Scientist: The target is gamma-glutamylcyclotransferase from Cerasicoccus: MLLHAMSSKSQPRVFVYGTLKPGGYYWHRFCEGRVSNILKAKVKGSLFALPLGYPALVTGDGWVQGYLLTLYDEAVLAGFDMLEDYDPDRCSSENEYERVEVSVYFEDGQAAGSAWAYVMELDRVNQQQGVIIANGDWDVDDPDTLPSLC

The starting design is a 94-residue minibinder: MITEEDIEFMREQLERSKGLSDENARRQLKRPVAAALIIYKNMEEYPDVAELARKVLEEKDLKKMESLYKELIELLEEVSKEEKKKKKKKKKKQ

Modelled complex:
């Protein structure tokens, strides 16, 4: 029996809701051809548009729409970490997002298991004057979802 | 390869950063630079892109980061022009 050779190879699952989802700015460069599965999904939380031009997920009540991706390997996940400015060995105050495990649901509400997601603390969202996206679904075709304060 | 559209996106991020705190301005600039680093870190032909991108990401002073970021834009513009010249030479050979 091949004990270590048969241990599960990591195909990390990541819930994406912003620039990394299908049609998003970074989809073609970092996801296309690097995922083995793509499913519409949702997670519990609230979604905010940031003045930086991309969204932030805050865990909690409510629903955030996105996609559950199964990544080919950990190298794809490391690329996501770099793009989202997450480093597990760095003080969390230095990270833009934190990568956490979340419960994922299919569109019909059935449990889809857990996956990674990139989240932001509510106080950091508020410090940036983030604006709630009421339907929990960030529009990839309008990346400037915060009208200018001008 | 980084396209002209990507370079314009980088210029737009620089403009968006100007209304932000220093910390948030740095975060705005880091994202497209991280994307460039991911794309170029394993390319043998353009090693200077990855090297400069790393310098931008490591810089803690916003004004120095902005200067390095603009240098990266200029470098990517030169890479784009070089790639266009390669395509022109291929067409003329045929």
């Amino acid at each position: 029996m091949l004990l270590h050779a048969m241990s599960s190879k990591s195909q990390p699952r990541v819930f994406v809701y912003g620039t990394l989802k299908p049609g998003g700015y970074y989809w073609h460069r970092f996801c296309e051809g690097r995922v083995s599965n793509i499913l519409k999904a949702k997670v519990k939380g609230s979604l905010f548009a940031l003045p930086l031009g991309y969204p932030a997920l805050v865990t909690g009540d409510g629903w955030v729409q996105g996609y559950l991706l199964t990544l080919y390997d950990e190298a794809v996940l490391a690329g996501f970490d770099m793009l989202e400015d997450y480093d597990p060995d760095r003080c969390s105050s230095e990270n833009e997002y934190e990568r956490v495990e979340v419960s994922v649901y299919f569109e019909d509400g059935q449990a889809a298991g857990s996956a990674w997601a990139y989240v932001m603390e509510l106080d950091r969202v508020n410090q940036q004057q983030g604006v709630i996206i009421a339907n929990g679904d960030w529009d990839v075709d309008d990346p400037d979802t915060l009208p200018s304060l001008c | 390869m980084i396209t002209e559209e990507d370079i314009e996106f980088m210029r737009e991020q620089l403009e968006r950063s100007k209304g932000l705190s220093d910390e948030n301005a740095r975060r705005q600039l880091k994202r497209p630079v991280a994307a460039a680093l991911i794309i170029y870190k394993n390319m043998e032909e353009y090693p200077d892109v990855a090297e400069l991108a790393r310098k931008v990401l490591e810089e803690k002073d916003l004004k120095k980061m902005e200067s390095l970021y603009k240098e990266l834009i200029e470098l990517l513009e030169e890479v784009s022009k070089e790639e266009k010249k390669k395509k022109k030479k291929k067409k003329k050979k045929q």

What does the site look like?

Colleague: The structures and binding verdicts here are all computed, not measured. The binder's second helix lays A34, A35, L37, I38 and I39 against a largely hydrophobic patch around target Y26, F30 and M82. Binder R27, K30 and R31 form salt bridges with target E84 or D85. The first helix reaches target Y25 and R29, while binder L20 and Q28 meet target L52.

Scientist: Do A35F and I38F give this binder better affinity?

Colleague: Yes, better predicted affinity. Both rings keep the old contacts, with F35 adding target R29 and F38 adding target R34. They may cover the patch more fully, though neither swap can be credited alone. This becomes the parent sequence.

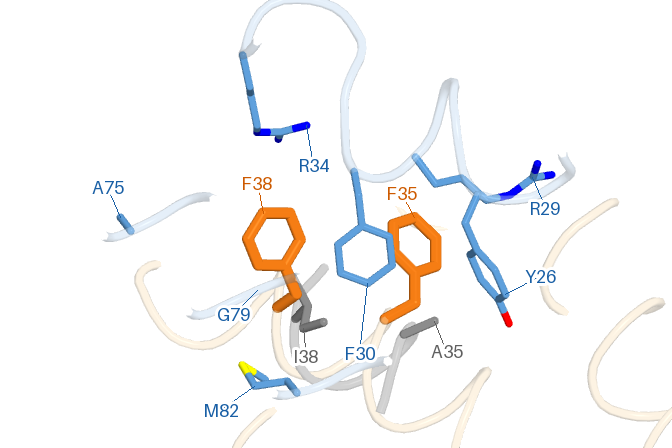
I38F and A35F near target Y26, R29, F30, R34 and M82, with old side chains gray, new ones orange and target residues blue. In every panel, a dashed line is a polar contact in that particular model; only those that persist from model to model count as bonds in the text.

Scientist: Does the Q28A and R31L variant bind more tightly or more loosely?

Colleague: Far more loosely, by prediction. Binder Q28 rests on target L52, while R31 hydrogen-bonds to target T19 and pairs with E84. The variant has no reliable placement, plausibly because leucine cannot supply those polar links.

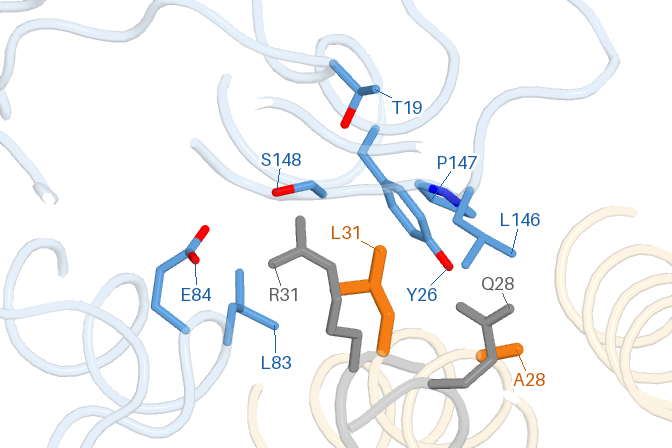
R31L and Q28A near target T19, Y26, L83 and E84.

Scientist: After L37Q, how well does it bind?

Colleague: Much less well, the predictions say. Binder L37 lies against target M82, and with glutamine the binding arrangement becomes uncertain. A polar amide probably suits that greasy methionine poorly.

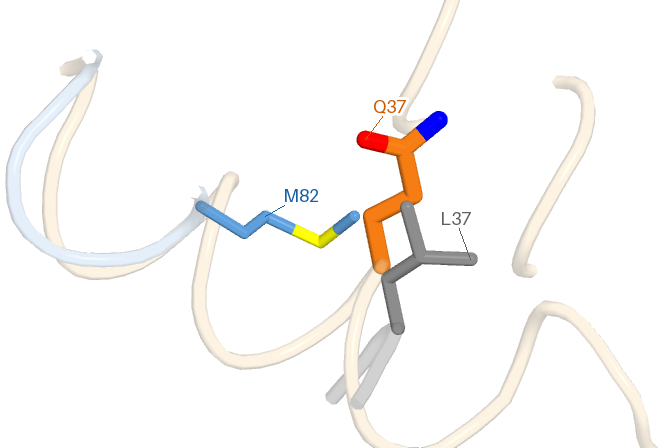
L37Q beside target M82.

Scientist: Tell me whether P32L with K93L affects binding.

Colleague: It seems to: predicted binding weakens sharply. Binder P32 only grazes target Y26, and K93 has no lasting partner, so their contacts don't explain why the variant lacks a convincing fit.

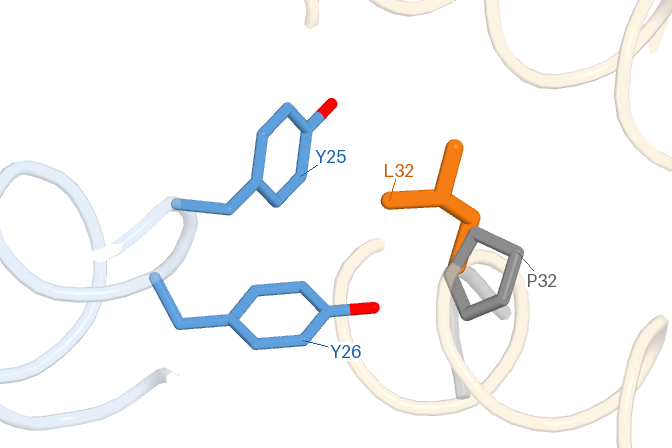
P32L beside target Y25 and Y26.

Scientist: Would E5S with P32R give me a better binder?

Colleague: No, a much worse one is expected, with no trustworthy placement. Serine cannot keep the salt bridge that binder E5 makes to target R29 in the parent sequence, and arginine replaces a compact proline. Either swap could be responsible.

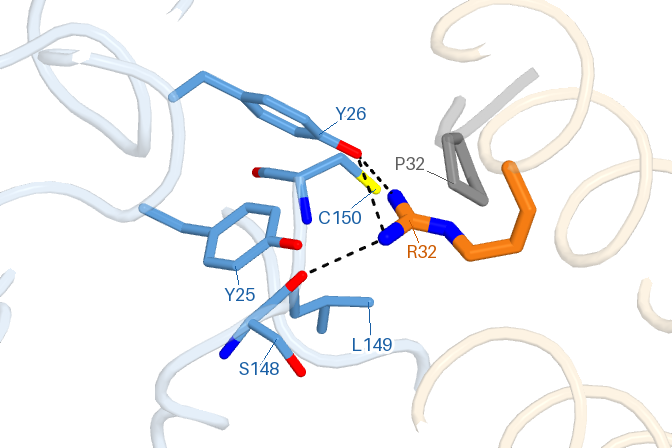
P32R near target Y25, Y26 and L149.

Scientist: Do N24Y and F35A improve affinity?

Colleague: Yes, modelled affinity improves. Binder Y24 keeps the contact with target L52 and also reaches Q128. Position 35 returns to alanine, still touching target Y26 and F30. Elsewhere, binder E23 pairs with target R124, and target R29 trades its bridge to binder E5 for contact with binder I39. The tyrosine's reach may help, but it isn't isolated. The parent sequence now carries N24Y and I38F.

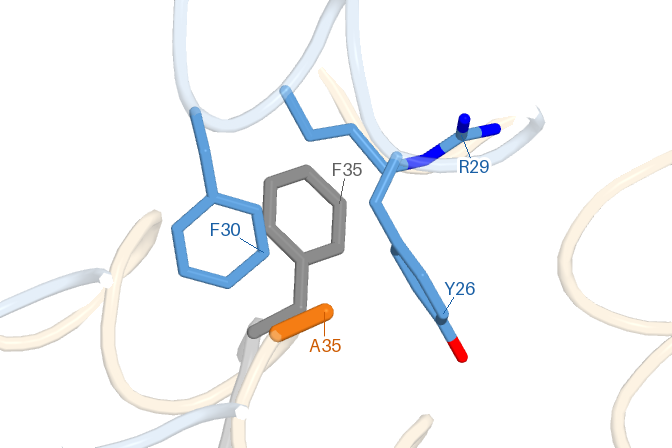
F35A beside target Y26, R29 and F30.

Scientist: Is binding tighter or looser with F9R and K30I?

Colleague: It is predicted to be far looser. Binder F9 leans on target Y25, and binder K30 pairs with target D85, despite the nearby positive charge of target R90. Removing both the ring and the salt bridge may be why no dependable complex emerges.

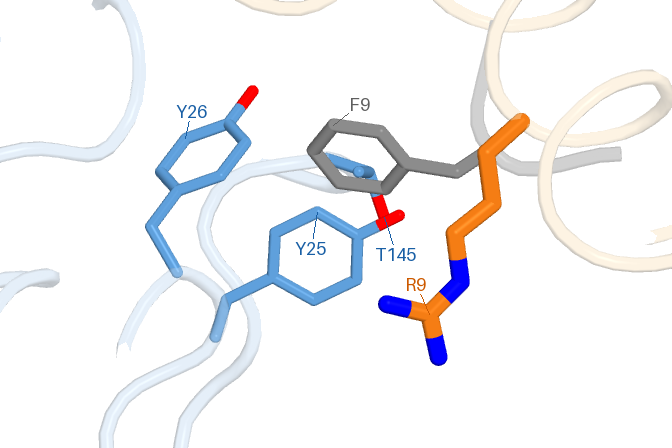
F9R near target Y25, Y26 and T145.

Scientist: How well does it bind after Y24H and P32L?

Colleague: Much less well in the prediction, with its position unresolved. Histidine may not span target L52 and Q128 as tyrosine does, but the proline beside target Y26 changes too, so the cause is unclear.

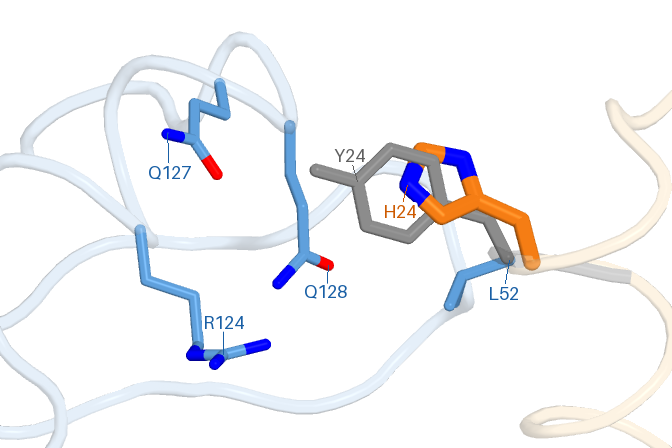
Y24H near target L52, R124, Q127 and Q128.

Scientist: Does P32L alone affect binding?

Colleague: It seems to: computed binding weakens greatly. Leucine makes fuller contact, against target Y25 and Y26, but binder Y24 leaves target L52. Binder R31 also exchanges its hydrogen bond to target T19 for links to the L83 backbone and E96. The proline may matter for how the helix sits.

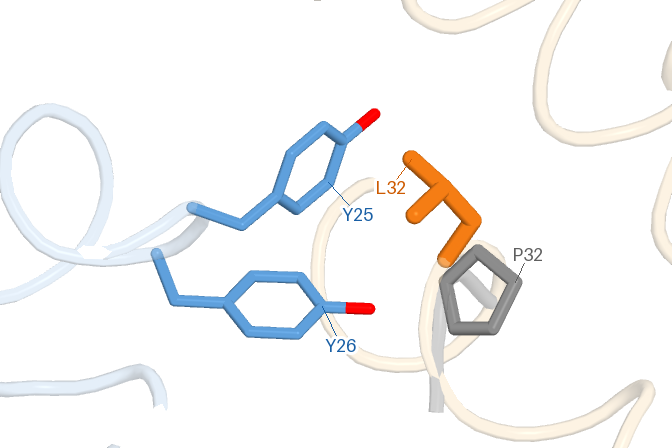
P32L next to target Y25 and Y26.

Scientist: Would ordering Q13N with R16Y get me a better binder?

Colleague: No, a worse one, by prediction. Binder Q13 only brushes target L52, while R16 forms a salt bridge with target D144. Neither replacement holds a contact, so the lost charge pair is a plausible cause.

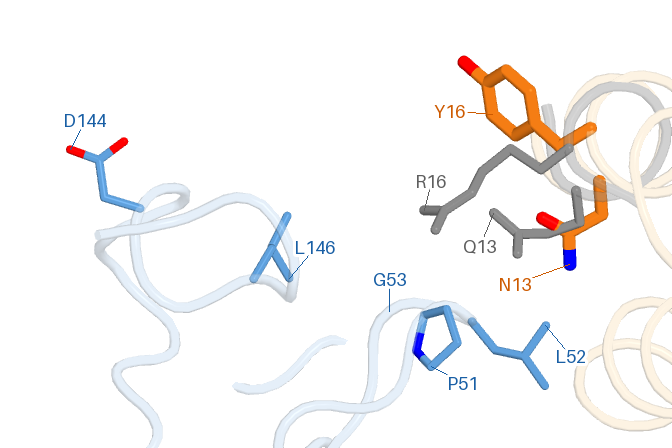
R16Y and Q13N near target P51, L52 and D144.

Scientist: Do L20T and Y24W give better affinity than the parent sequence has?

Colleague: No, far poorer predicted affinity. Binder position 20 has no stable partner before or after, and tryptophan touches target L52 and Q128 just as tyrosine does. The contacts leave this drop unexplained.

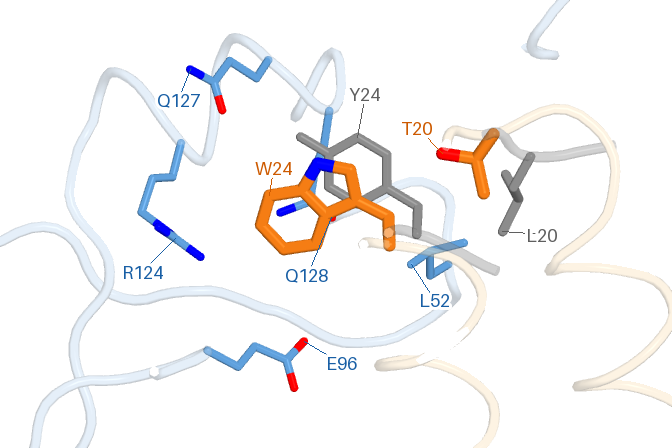
Y24W and L20T near target L52, R124 and Q128.

Scientist: Does the L37Q and F38Y variant hold on more tightly or more loosely?

Colleague: Far more loosely, as modelled. Both positions still touch target M82, but Y38 lacks the phenylalanine's contact with target R34. Both swaps add polarity against a hydrophobic patch, a likely cost given how L37Q fares alone.

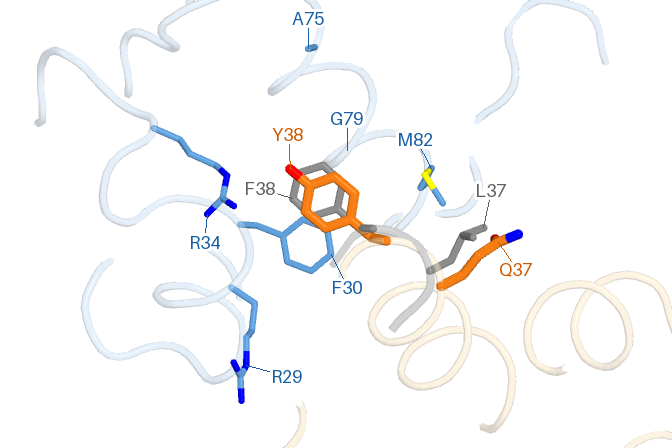
F38Y and L37Q near target F30, R34, G79 and M82.

Scientist: After Q13Y and I39Y, how well does it bind?

Colleague: It is expected to bind much less well. Neither tyrosine settles against the target, whereas binder I39 touches target R29 and Q13 skims target L52. Binder F38 picks up R29, but Y24 loses L52. The larger rings may shift the fit.

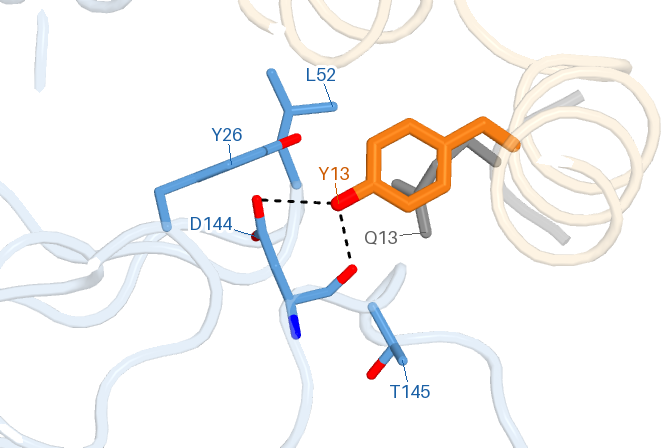
Q13Y near target Y26, L52, D144 and T145.

Scientist: Tell me whether L20W changes binding.

Colleague: It seems to: predicted binding falls steeply. Tryptophan reaches from the binder's loop to target L52, which leucine no longer holds. However, binder R31 loses target T19 and L83, and binder E23 loses target R124, while binder Q28 and R31 gain links to target E96. The bulky ring may displace the neighbouring helix.

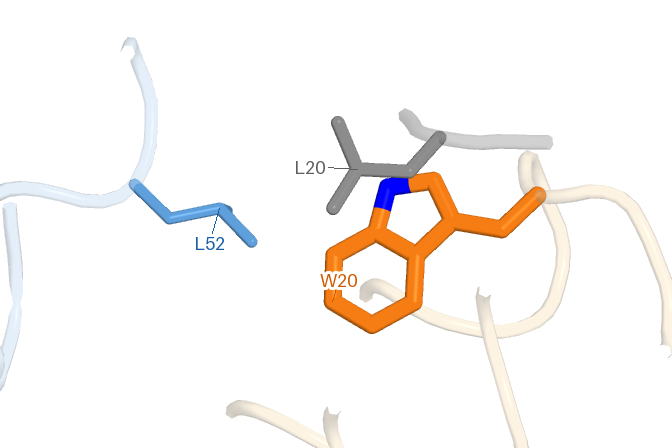
L20W beside target L52.

Scientist: Would L20F give me a better binder?

Colleague: Yes, a better one is predicted. Where leucine has no steady partner, phenylalanine nestles against target P51, L52 and L149. Binder E23 loses its bridge to target R124, but binder R31 keeps its contacts. This ring seems large enough to reach the nonpolar surface without tryptophan's disruption. L20F joins the parent sequence.

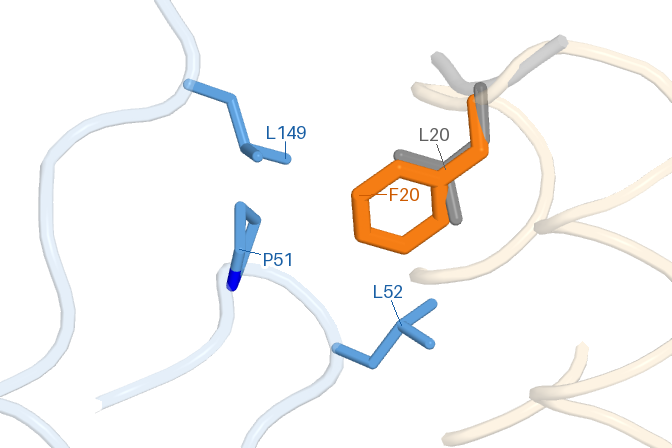
L20F beside target P51, L52 and L149.

Scientist: Does P32L improve affinity in this parent sequence?

Colleague: No, computed affinity is far poorer. Leucine, like proline, hardly meets target Y26. Binder R31 gains a bridge to target E96, but binder A35 and I39 lose target Y26 and R29 respectively, again suggesting a shifted helix.

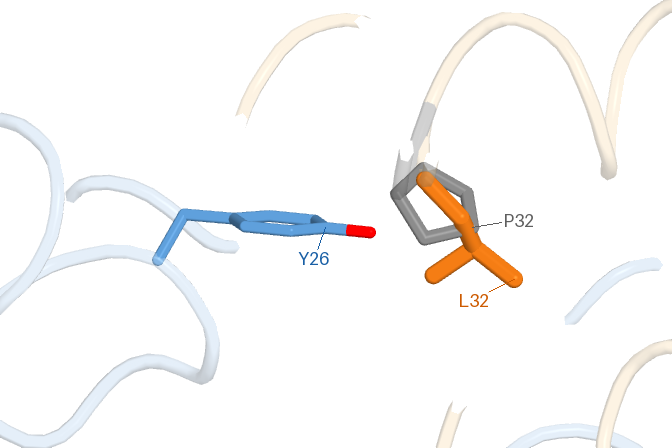
P32L beside target Y26.

Scientist: Is the F9V and R27M variant a tighter or looser binder?

Colleague: Far looser, according to the prediction. Valine still touches target Y25. Methionine keeps target E96, adds L52 and removes a positive charge near target R124, which pairs with binder E23 again. Those contacts look harmless or helpful, and don't account for the loss.

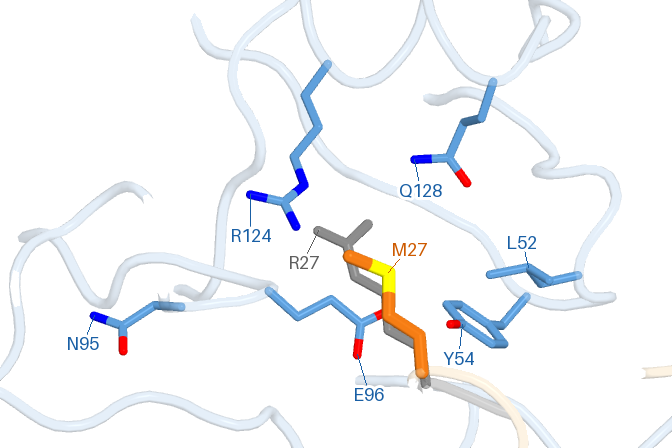
R27M near target L52, E96 and R124.

Scientist: Which design comes out best overall?

Colleague: The one with L20F, N24Y and I38F, which has a confidently modelled interface and is predicted to bind far better than the start: MITEEDIEFMREQLERSKGFSDEYARRQLKRPVAAALFIYKNMEEYPDVAELARKVLEEKDLKKMESLYKELIELLEEVSKEEKKKKKKKKKKQ

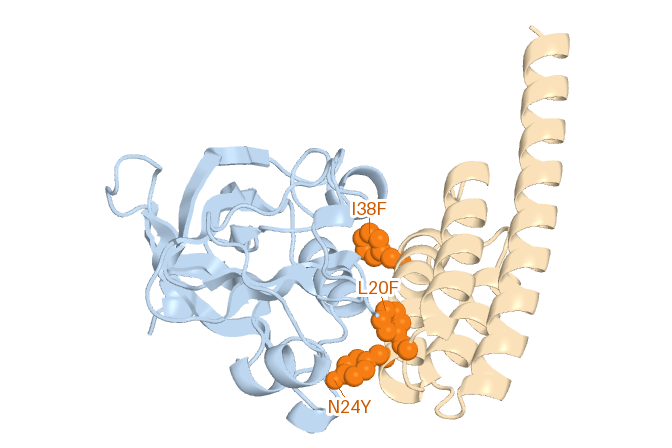
The whole final complex, with the target pale blue, the binder pale orange and side chains that differ from the start as orange spheres.

Scientist: What does this target want from a binder?

Colleague: The predictions favor a nonpolar helix face, with binder A34, A35, L37, F38 and I39 covering the patch around target F30 and M82. They also favor phenylalanine at binder position 20 and tyrosine at 24 around target L52, though only L20F shows its benefit in isolation.

The best design retains binder R31 against target T19 and E84, K30 against target D85, F9 against target Y25, and R16 and Q28 against the backbone of target P51 and L52. Support for each comes only from paired swaps.

The predictions favor keeping binder P32 despite its slight contact, and avoiding glutamine at 37 or tryptophan at 20. An added contact seems worth having only when the rest of the second helix stays seated.